The binder covers a face of the target made of β-strands and the loops around them, where aromatic side chains lie among polar and charged ones. The target is a DUF4367 domain-containing protein from Bacillota, possibly just one domain of it, and the binder is a 116-residue nanobody. Every structure and binding effect here is a computational prediction, with no experimental measurement behind it.

Target sequence: MIVKDQEKLNDYTCFKVILPQYLPEGYEFDRAEFYKGENGVVKDSKYIDLYFVNKETGKQIFMQQRFADEETAYSMSTGDKIEKVKINGVDAVISDGGNIDWENNGVLYSMHMHGKDISRSEIIKAAESVK

Starting nanobody sequence: QVQLVESGGGLVQPGGRLRLSCAASGFYLFNLIMQWYRQSPGTERELVAAIPFFIDETDYGDSVKGRFTISRDNAKTTVYLEMNSLKPEDTATYYCSAKQFGEQYWGRGTQVTVSS

Predicted starting complex, target first:
Amino acid sequence: MIVKDQEKLNDYTCFKVILPQYLPEGYEFDRAEFYKGENGVVKDSKYIDLYFVNKETGKQIFMQQRFADEETAYSMSTGDKIEKVKINGVDAVISDGGNIDWENNGVLYSMHMHGKDISRSEIIKAAESVK
Amino acid sequence: QVQLVESGGGLVQPGGRLRLSCAASGFYLFNLIMQWYRQSPGTERELVAAIPFFIDETDYGDSVKGRFTISRDNAKTTVYLEMNSLKPEDTATYYCSAKQFGEQYWGRGTQVTVSS
């Protein structure tokens, strides 16, 4: 299921969706996506997939927000090197595969960039703008 | 680097059963959806079953519902397809697929042949 109206995102989740206030130049909110199971109904979703797209280049920033519980509170090592950084004073993990992960107020955040057209400082700035 | 490795295909008689496995590496679980597709010669690939690794949901193609069961093992990043009551119409190459970050990845496929 695709939702293009960013004002309606909280209608589908069991947690508050917070969009980044800062995005790198050219990137803007494109859509949210939800997995529709056999019921075909999305309500009180424990996650949301967000896509921010640069319309000139076609490149994207992906973000997932998840309600933190036993079903959602994990990450898999991919063989990528990981590094610890701070996001608004909270520990976060950056992988060399292009992922940054952190937790705040019972919500798990993951951002992913395809390629390396966005600097490390730009992705951290976007992550810090999720308040 | 991502990898998808299928196993468990083979030749089976009608009414028989098989268990397919697909081991994945190089993926994060928080956004991982793994799928089984199948394709017979001259047809398009069709979805057989899907399972996200981050929520308790499953989905099945209409032709296999009630006969096939998809399951996952998060610790091994592996999905299974239990295929029961197999029919000649189930004869196809079965592909493991993974979807993450809007990208879709494919395994090499494993052949399932249902024939007397």

Residues are numbered sequentially along each chain, not by an antibody scheme. All mutations are in the binder, and each trial is compared with the working design, the best one up to that point.

The first trial is Asn31→Thr in CDR1, where the asparagine hydrogen-bonds to target Asp49 and rests against target Phe62. Computed binding goes up, and this becomes the working design. The threonine gives up the Asp49 bond and packs against target Phe62 and Gln64, and the whole binder shifts. Binder Tyr28 trades its hydrogen bond from target Asp80 to Asp101, the backbone of binder Phe30 switches from target Gln64 to Arg66, and binder Phe54 reaches Gln64. The benefit may come from this reseating as much as from the threonine's own contacts.

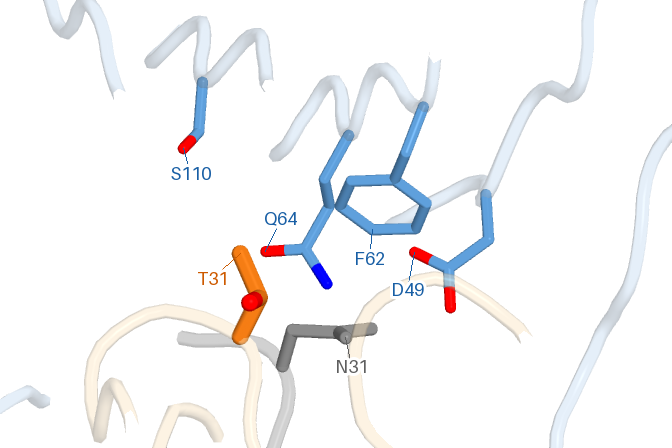
Asn31→Thr near target Asp49, Phe62 and Gln64, with the old side chain in gray, the new one in orange and target residues in blue. Each close-up shows one of several predicted models, with close polar atoms joined by dashes; the discussion ignores those that don't recur across predictions.

Next comes Leu29→Pro + Phe30→Asn, also in CDR1. Leu29 has no lasting contact with the target, while Phe30 lies against target Tyr74 and Met76 and bonds to Arg66 through its backbone. The pair is predicted to boost binding and is carried forward. Pro29 only grazes target Ser77 and Thr78, and Asn30 keeps the Arg66 bond and the Tyr74 contact. Proline may stiffen the loop, and asparagine may suit its polar surroundings, but this trial cannot divide the credit.

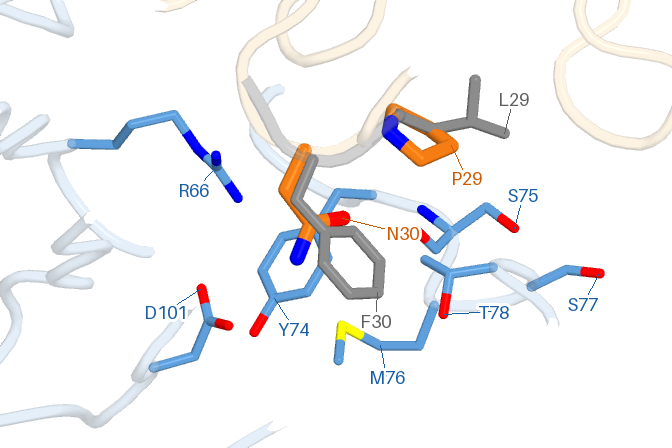
Leu29→Pro + Phe30→Asn beside target Arg66, Tyr74, Met76, Ser77 and Thr78.

Ile55→Tyr alters a CDR2 residue that sits against target Tyr47 and Thr72. The result is expected to be a weaker binder. The tyrosine adds contacts with target Lys46 and Glu71, and binder Glu57 gains a salt bridge to target Lys36, but binder Glu57 and Thr58 both lose their hydrogen bonds to target Tyr35. The large ring probably nudges the loop out of place.

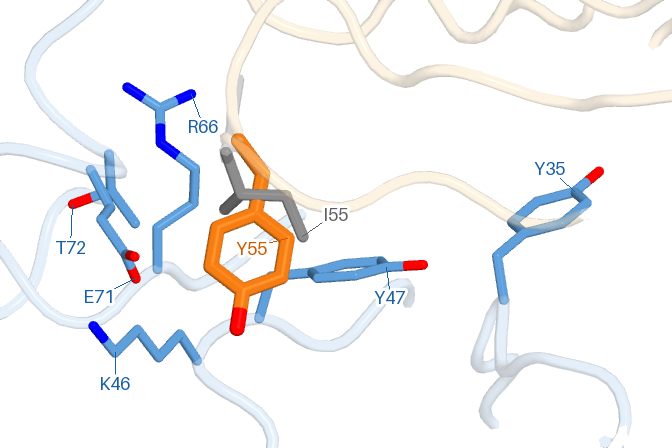
Ile55→Tyr among target Lys46, Tyr47, Glu71 and Thr72.

In Glu57→Gln, the original CDR2 side chain both packs against target Tyr35 and hydrogen-bonds to it. Computed binding goes down. Glutamine retains the packing but not the bond, and the backbone bond from binder Thr58 to Tyr35 also disappears. A charged carboxylate is a better hydrogen-bond acceptor than a neutral amide, which may explain the difference.

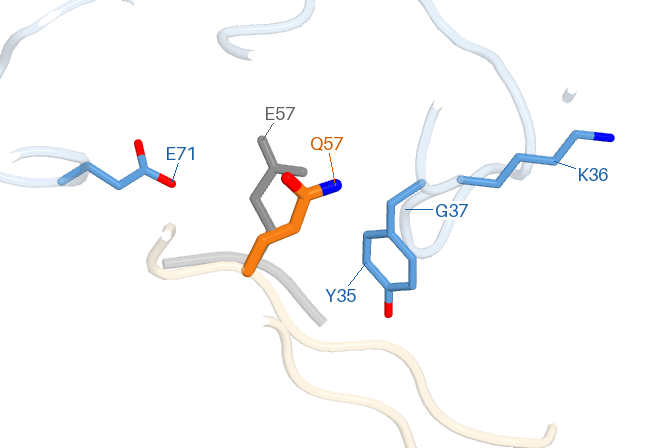
Glu57→Gln next to target Tyr35, Lys36 and Gly37.

Phe54→Tyr + Phe101→Trp changes two aromatic residues. Phe54 in CDR2 lies against target Tyr47, Gln64 and Arg66, while Phe101 in CDR3 covers target Phe62 and His112 and makes a backbone bond to Gln60. This combination is predicted to diminish binding sharply. Both new rings keep those contacts, with Tyr54 adding a hydrogen bond to target Gln64 and Trp101 reaching target Asn99. Elsewhere, however, both bonds to target Tyr35 vanish, as does the contact between binder Asn30 and target Tyr74. Extra bulk may disturb the fit, though neither mutation can be singled out.

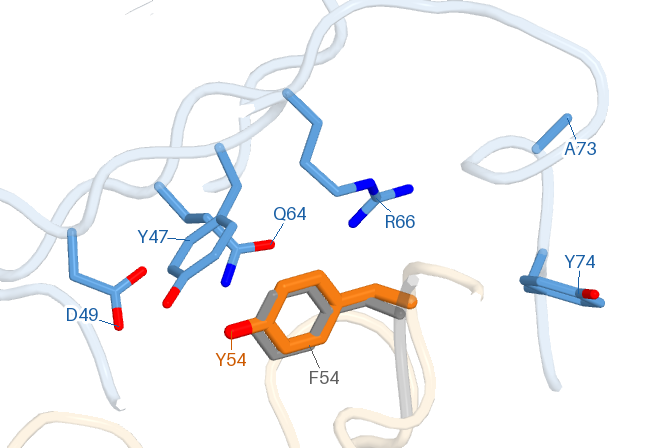
Phe54→Tyr beside target Tyr47, Gln64 and Arg66.

Glu57→Leu returns to the glutamate that bonds to and leans on target Tyr35. The mutation is expected to hurt. Leucine touches target Gly37 instead, and the neighboring Thr58 again loses its bond to Tyr35. A hydrocarbon side chain cannot accept a hydrogen bond, so this result and the glutamine one both suggest that the polar link matters in this design.

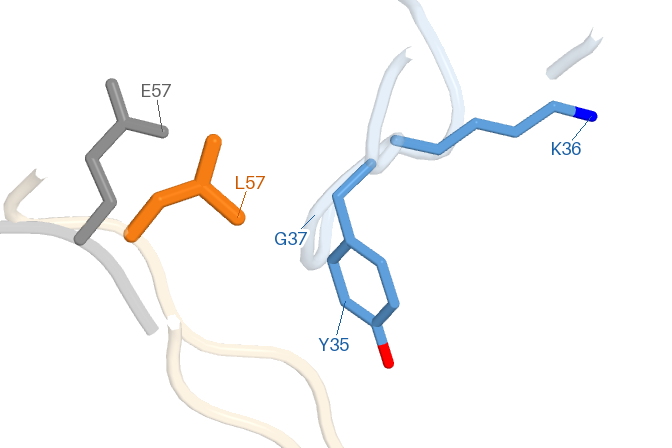
Glu57→Leu near target Tyr35 and Gly37.

With Pro52→Ala, the residue replaced is a CDR2 proline resting on target Tyr35. Computed binding drops. Alanine still touches the ring, but binder Glu57 loses its bond there, and binder Tyr28 no longer packs against target Asp101. The smaller side chain likely offers Tyr35 too little surface.

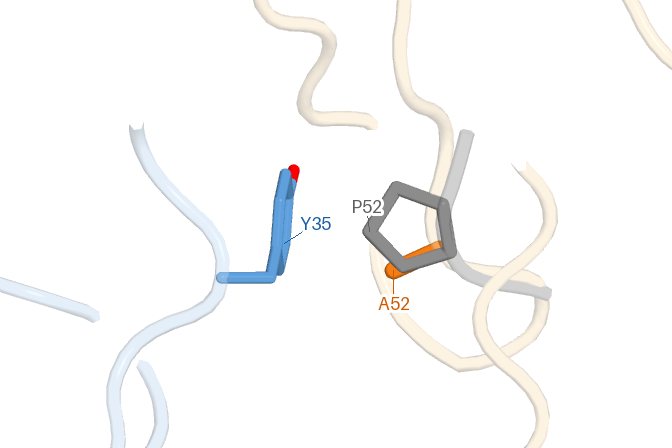
Pro52→Ala beside target Tyr35.

Tyr28→Leu targets a CDR1 ring that lies against target Asn99 and Asp101 and hydrogen-bonds to the latter. A weaker binder is expected. Leucine merely brushes target Thr78 and Asn99. It has neither the reach nor the hydroxyl of tyrosine, and both seem useful on this polar patch.

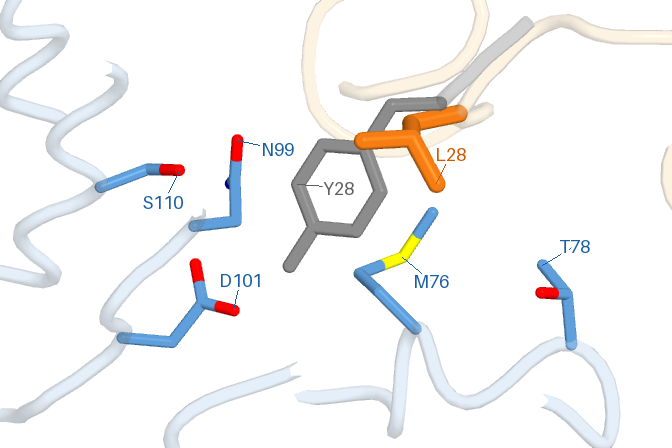
Tyr28→Leu near target Thr78, Asn99 and Asp101.

In Thr31→Val + Ile55→Leu, the threonine starts out against target Phe62 and Gln64, and the isoleucine against target Tyr47 and Thr72. Computed binding is essentially unchanged, so the working design stays. Both replacements keep the same partners, and new contacts elsewhere, including a salt bridge from binder Glu57 to target Lys36, bring no net benefit. Valine has nearly the shape of threonine, which suggests that shape matters more than the hydroxyl at position 31.

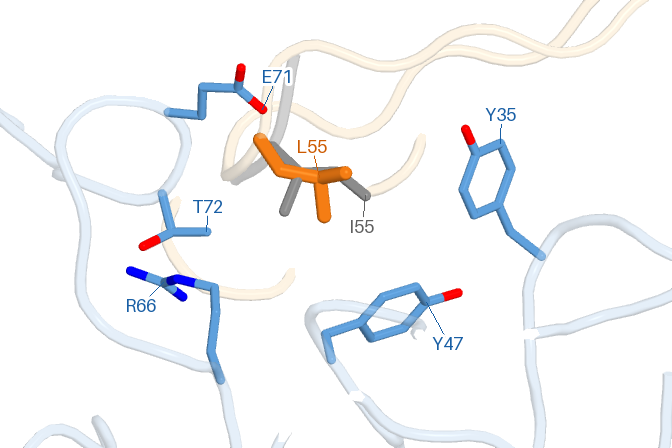
Ile55→Leu near target Tyr47 and Thr72.

Phe54→Pro replaces the ring that spans target Tyr47, Gln64 and Arg66. It is expected to hurt badly. Proline touches only target Arg66 and Thr72, binder Ile55 leaves Thr72, and both bonds to target Tyr35 are lost. Removing a broad aromatic surface while constraining the backbone probably unsettles much of CDR2.

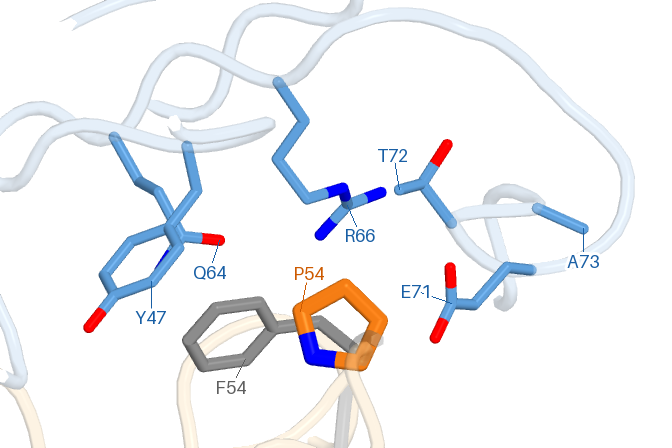
Phe54→Pro among target Tyr47, Gln64, Arg66 and Thr72.

Pro52→Leu revisits the proline whose only partner is target Tyr35. The mutation is predicted to boost binding and joins the working design. Leucine reaches both target Tyr35 and Tyr47, plausibly filling space between the rings that proline and alanine leave open. Binder Glu57 and Thr58 give up their bonds to Tyr35, but binder Asp59 now makes one, and framework Asp62 bonds to target Asn39, although it also nears the like-charged Glu38. The earlier Tyr35 bonds therefore appear replaceable when other contacts take over.

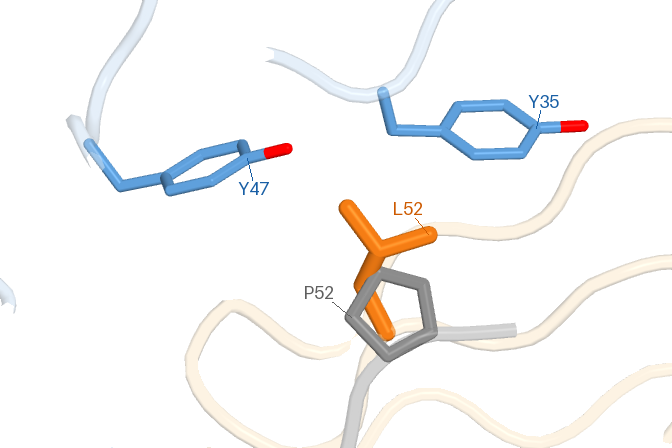
Pro52→Leu with target Tyr35 and Tyr47.

Asp56→Asn removes a negative charge from a CDR2 residue that only just reaches target Glu71. Computed binding stays about level, and the mutation is not kept. Asparagine makes the same glancing contact. Like charges repel, but these two are probably too loosely associated for that to cost much.

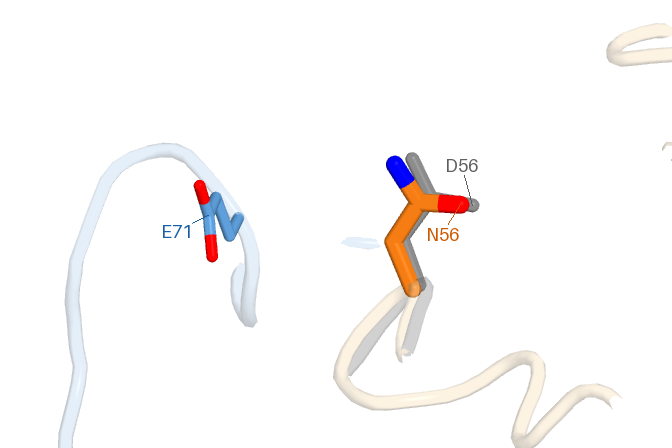
Asp56→Asn near target Glu71.

Asn30→Phe restores the starting residue at a position that now touches target Ser75 and bonds through its backbone to target Arg66. Computed binding goes down steeply. The ring settles against target Tyr74 and Asp101, and the Arg66 bond is gone. Phenylalanine did make that bond before positions 29 and 52 changed, so the likely trouble is how it fits the present loop and pose.

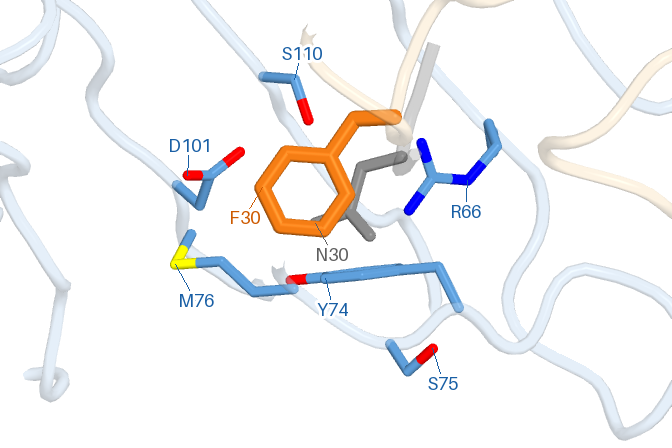
Asn30→Phe among target Arg66, Tyr74, Ser75 and Asp101.

Ile55→Val + Lys99→Arg pairs the isoleucine, now touching only target Tyr47, with a CDR3 lysine that forms a salt bridge to target Glu33. No real change in binding is predicted, and neither is adopted. Valine still meets Tyr47 and arginine keeps the salt bridge, so each seems to supply the chemistry its site needs.

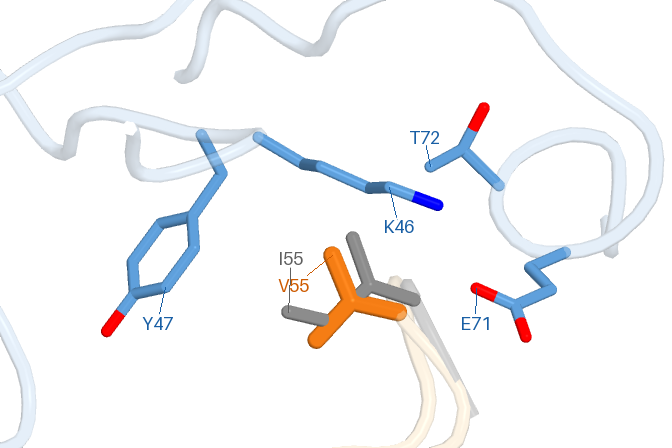
Ile55→Val beside target Lys46 and Tyr47.

Phe101→Met exchanges the CDR3 ring that covers target Phe62 and His112 and whose backbone bonds to target Gln60. This is predicted to diminish binding. Methionine keeps all three contacts, while binder Tyr28 loses its packing on target Asp101 and binder Asp62 gains a backbone bond to target Glu38. The contacts give no clear explanation, though a flat, rigid ring may suit two aromatic partners better than a flexible chain does.

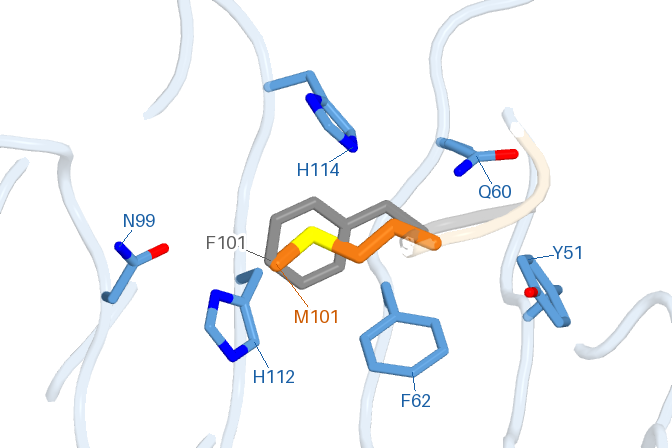
Phe101→Met near target Gln60, Phe62 and His112.

Lys99→Arg now appears alone, at the lysine paired with target Glu33. Computed binding holds steady, and the lysine stays. Arginine forms the same salt bridge, so either positive side chain appears to serve.

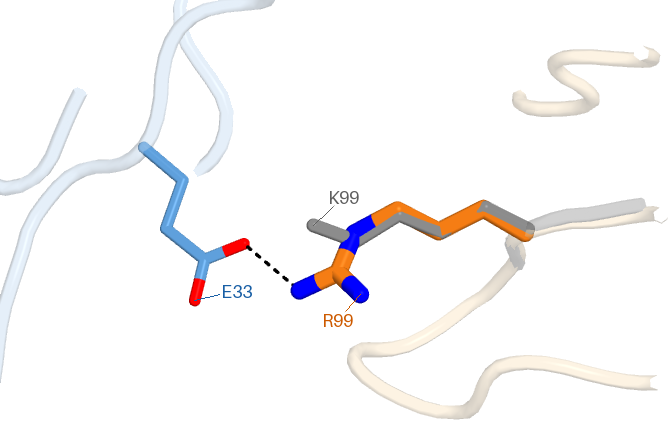
Lys99→Arg with target Glu33.

Asn30→Leu again replaces the residue that touches target Ser75 and makes the backbone bond to Arg66. The outcome is expected to be a much weaker binder. Leucine moves onto target Tyr74 and Met76, the Arg66 bond breaks, and framework Arg72 of the binder loses contact with Tyr74. As with phenylalanine, a larger hydrophobic side chain seems to draw this backbone away from its partner.

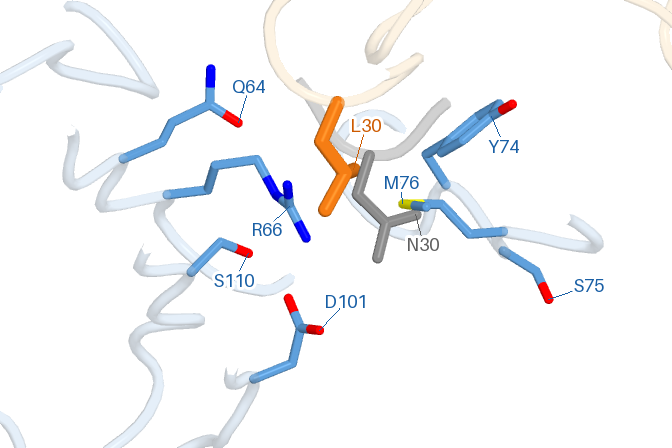
Asn30→Leu among target Arg66, Tyr74, Ser75 and Met76.

Ala50→Phe enlarges a CDR2 residue that sits against target Tyr35. Computed binding falls a long way. The new ring makes only faint contact with target Tyr35 and Lys36, and binder Asp59 loses both its hydrogen bond and its packing with Tyr35. There is probably too little room here for a bulky group.

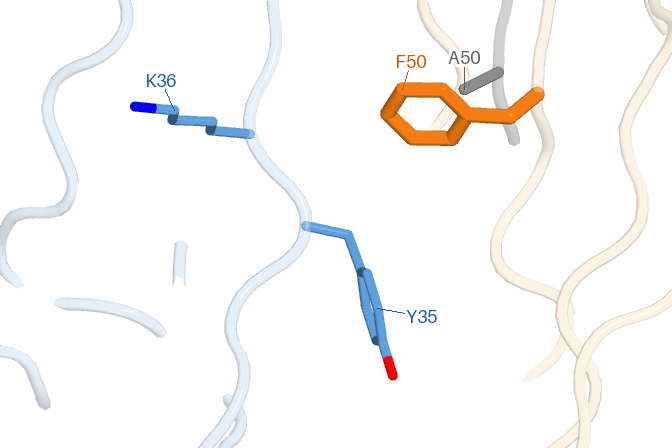
Ala50→Phe near target Tyr35 and Lys36.

The best design overall carries Leu29→Pro + Phe30→Asn + Asn31→Thr + Pro52→Leu. It is expected to be a far stronger binder than the starting nanobody, although confidence in its modelled interface is only moderate.

Final nanobody sequence: QVQLVESGGGLVQPGGRLRLSCAASGFYPNTLIMQWYRQSPGTERELVAAILFFIDETDYGDSVKGRFTISRDNAKTTVYLEMNSLKPEDTATYYCSAKQFGEQYWGRGTQVTVSS

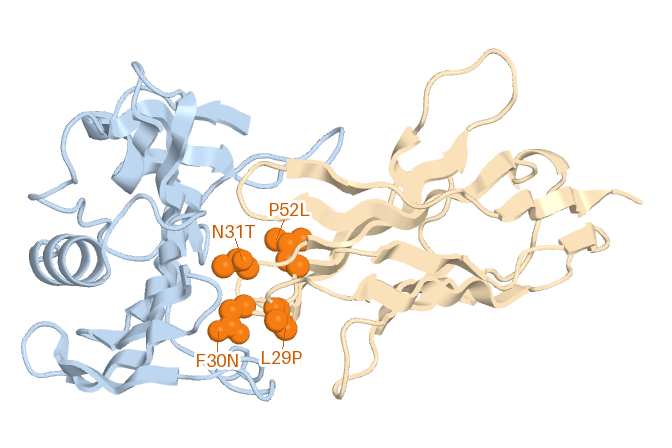
The whole final complex, with the target in pale blue, the binder in pale orange and the side chains that differ from the start as orange spheres.

The predictions favor a binder that fits closely around the target's aromatic residues and keeps a few polar links intact. In CDR1, that means tyrosine at 28 to bond with target Asp101, asparagine at 30 (tested alongside Pro29) with its backbone bonded to target Arg66, and a small branched residue at 31 against target Phe62 and Gln64. In CDR2, they favor a small residue at 50, leucine at 52 to span target Tyr35 and Tyr47, phenylalanine at 54, a branched aliphatic residue at 55, and a hydrogen-bond partner for Tyr35, here Asp59. In CDR3, either lysine or arginine at 99 serves target Glu33, and phenylalanine at 101 suits target Phe62 and His112.

The predictions argue against large rings at 50 or 55, bulky hydrophobic residues at 30 in the final loop, enlarging 54 and 101 together, and giving up the aromatic rings at 28, 54 or 101. They also warn against adding a local contact at the cost of the links to target Tyr35 or Arg66, unless something else takes over their role.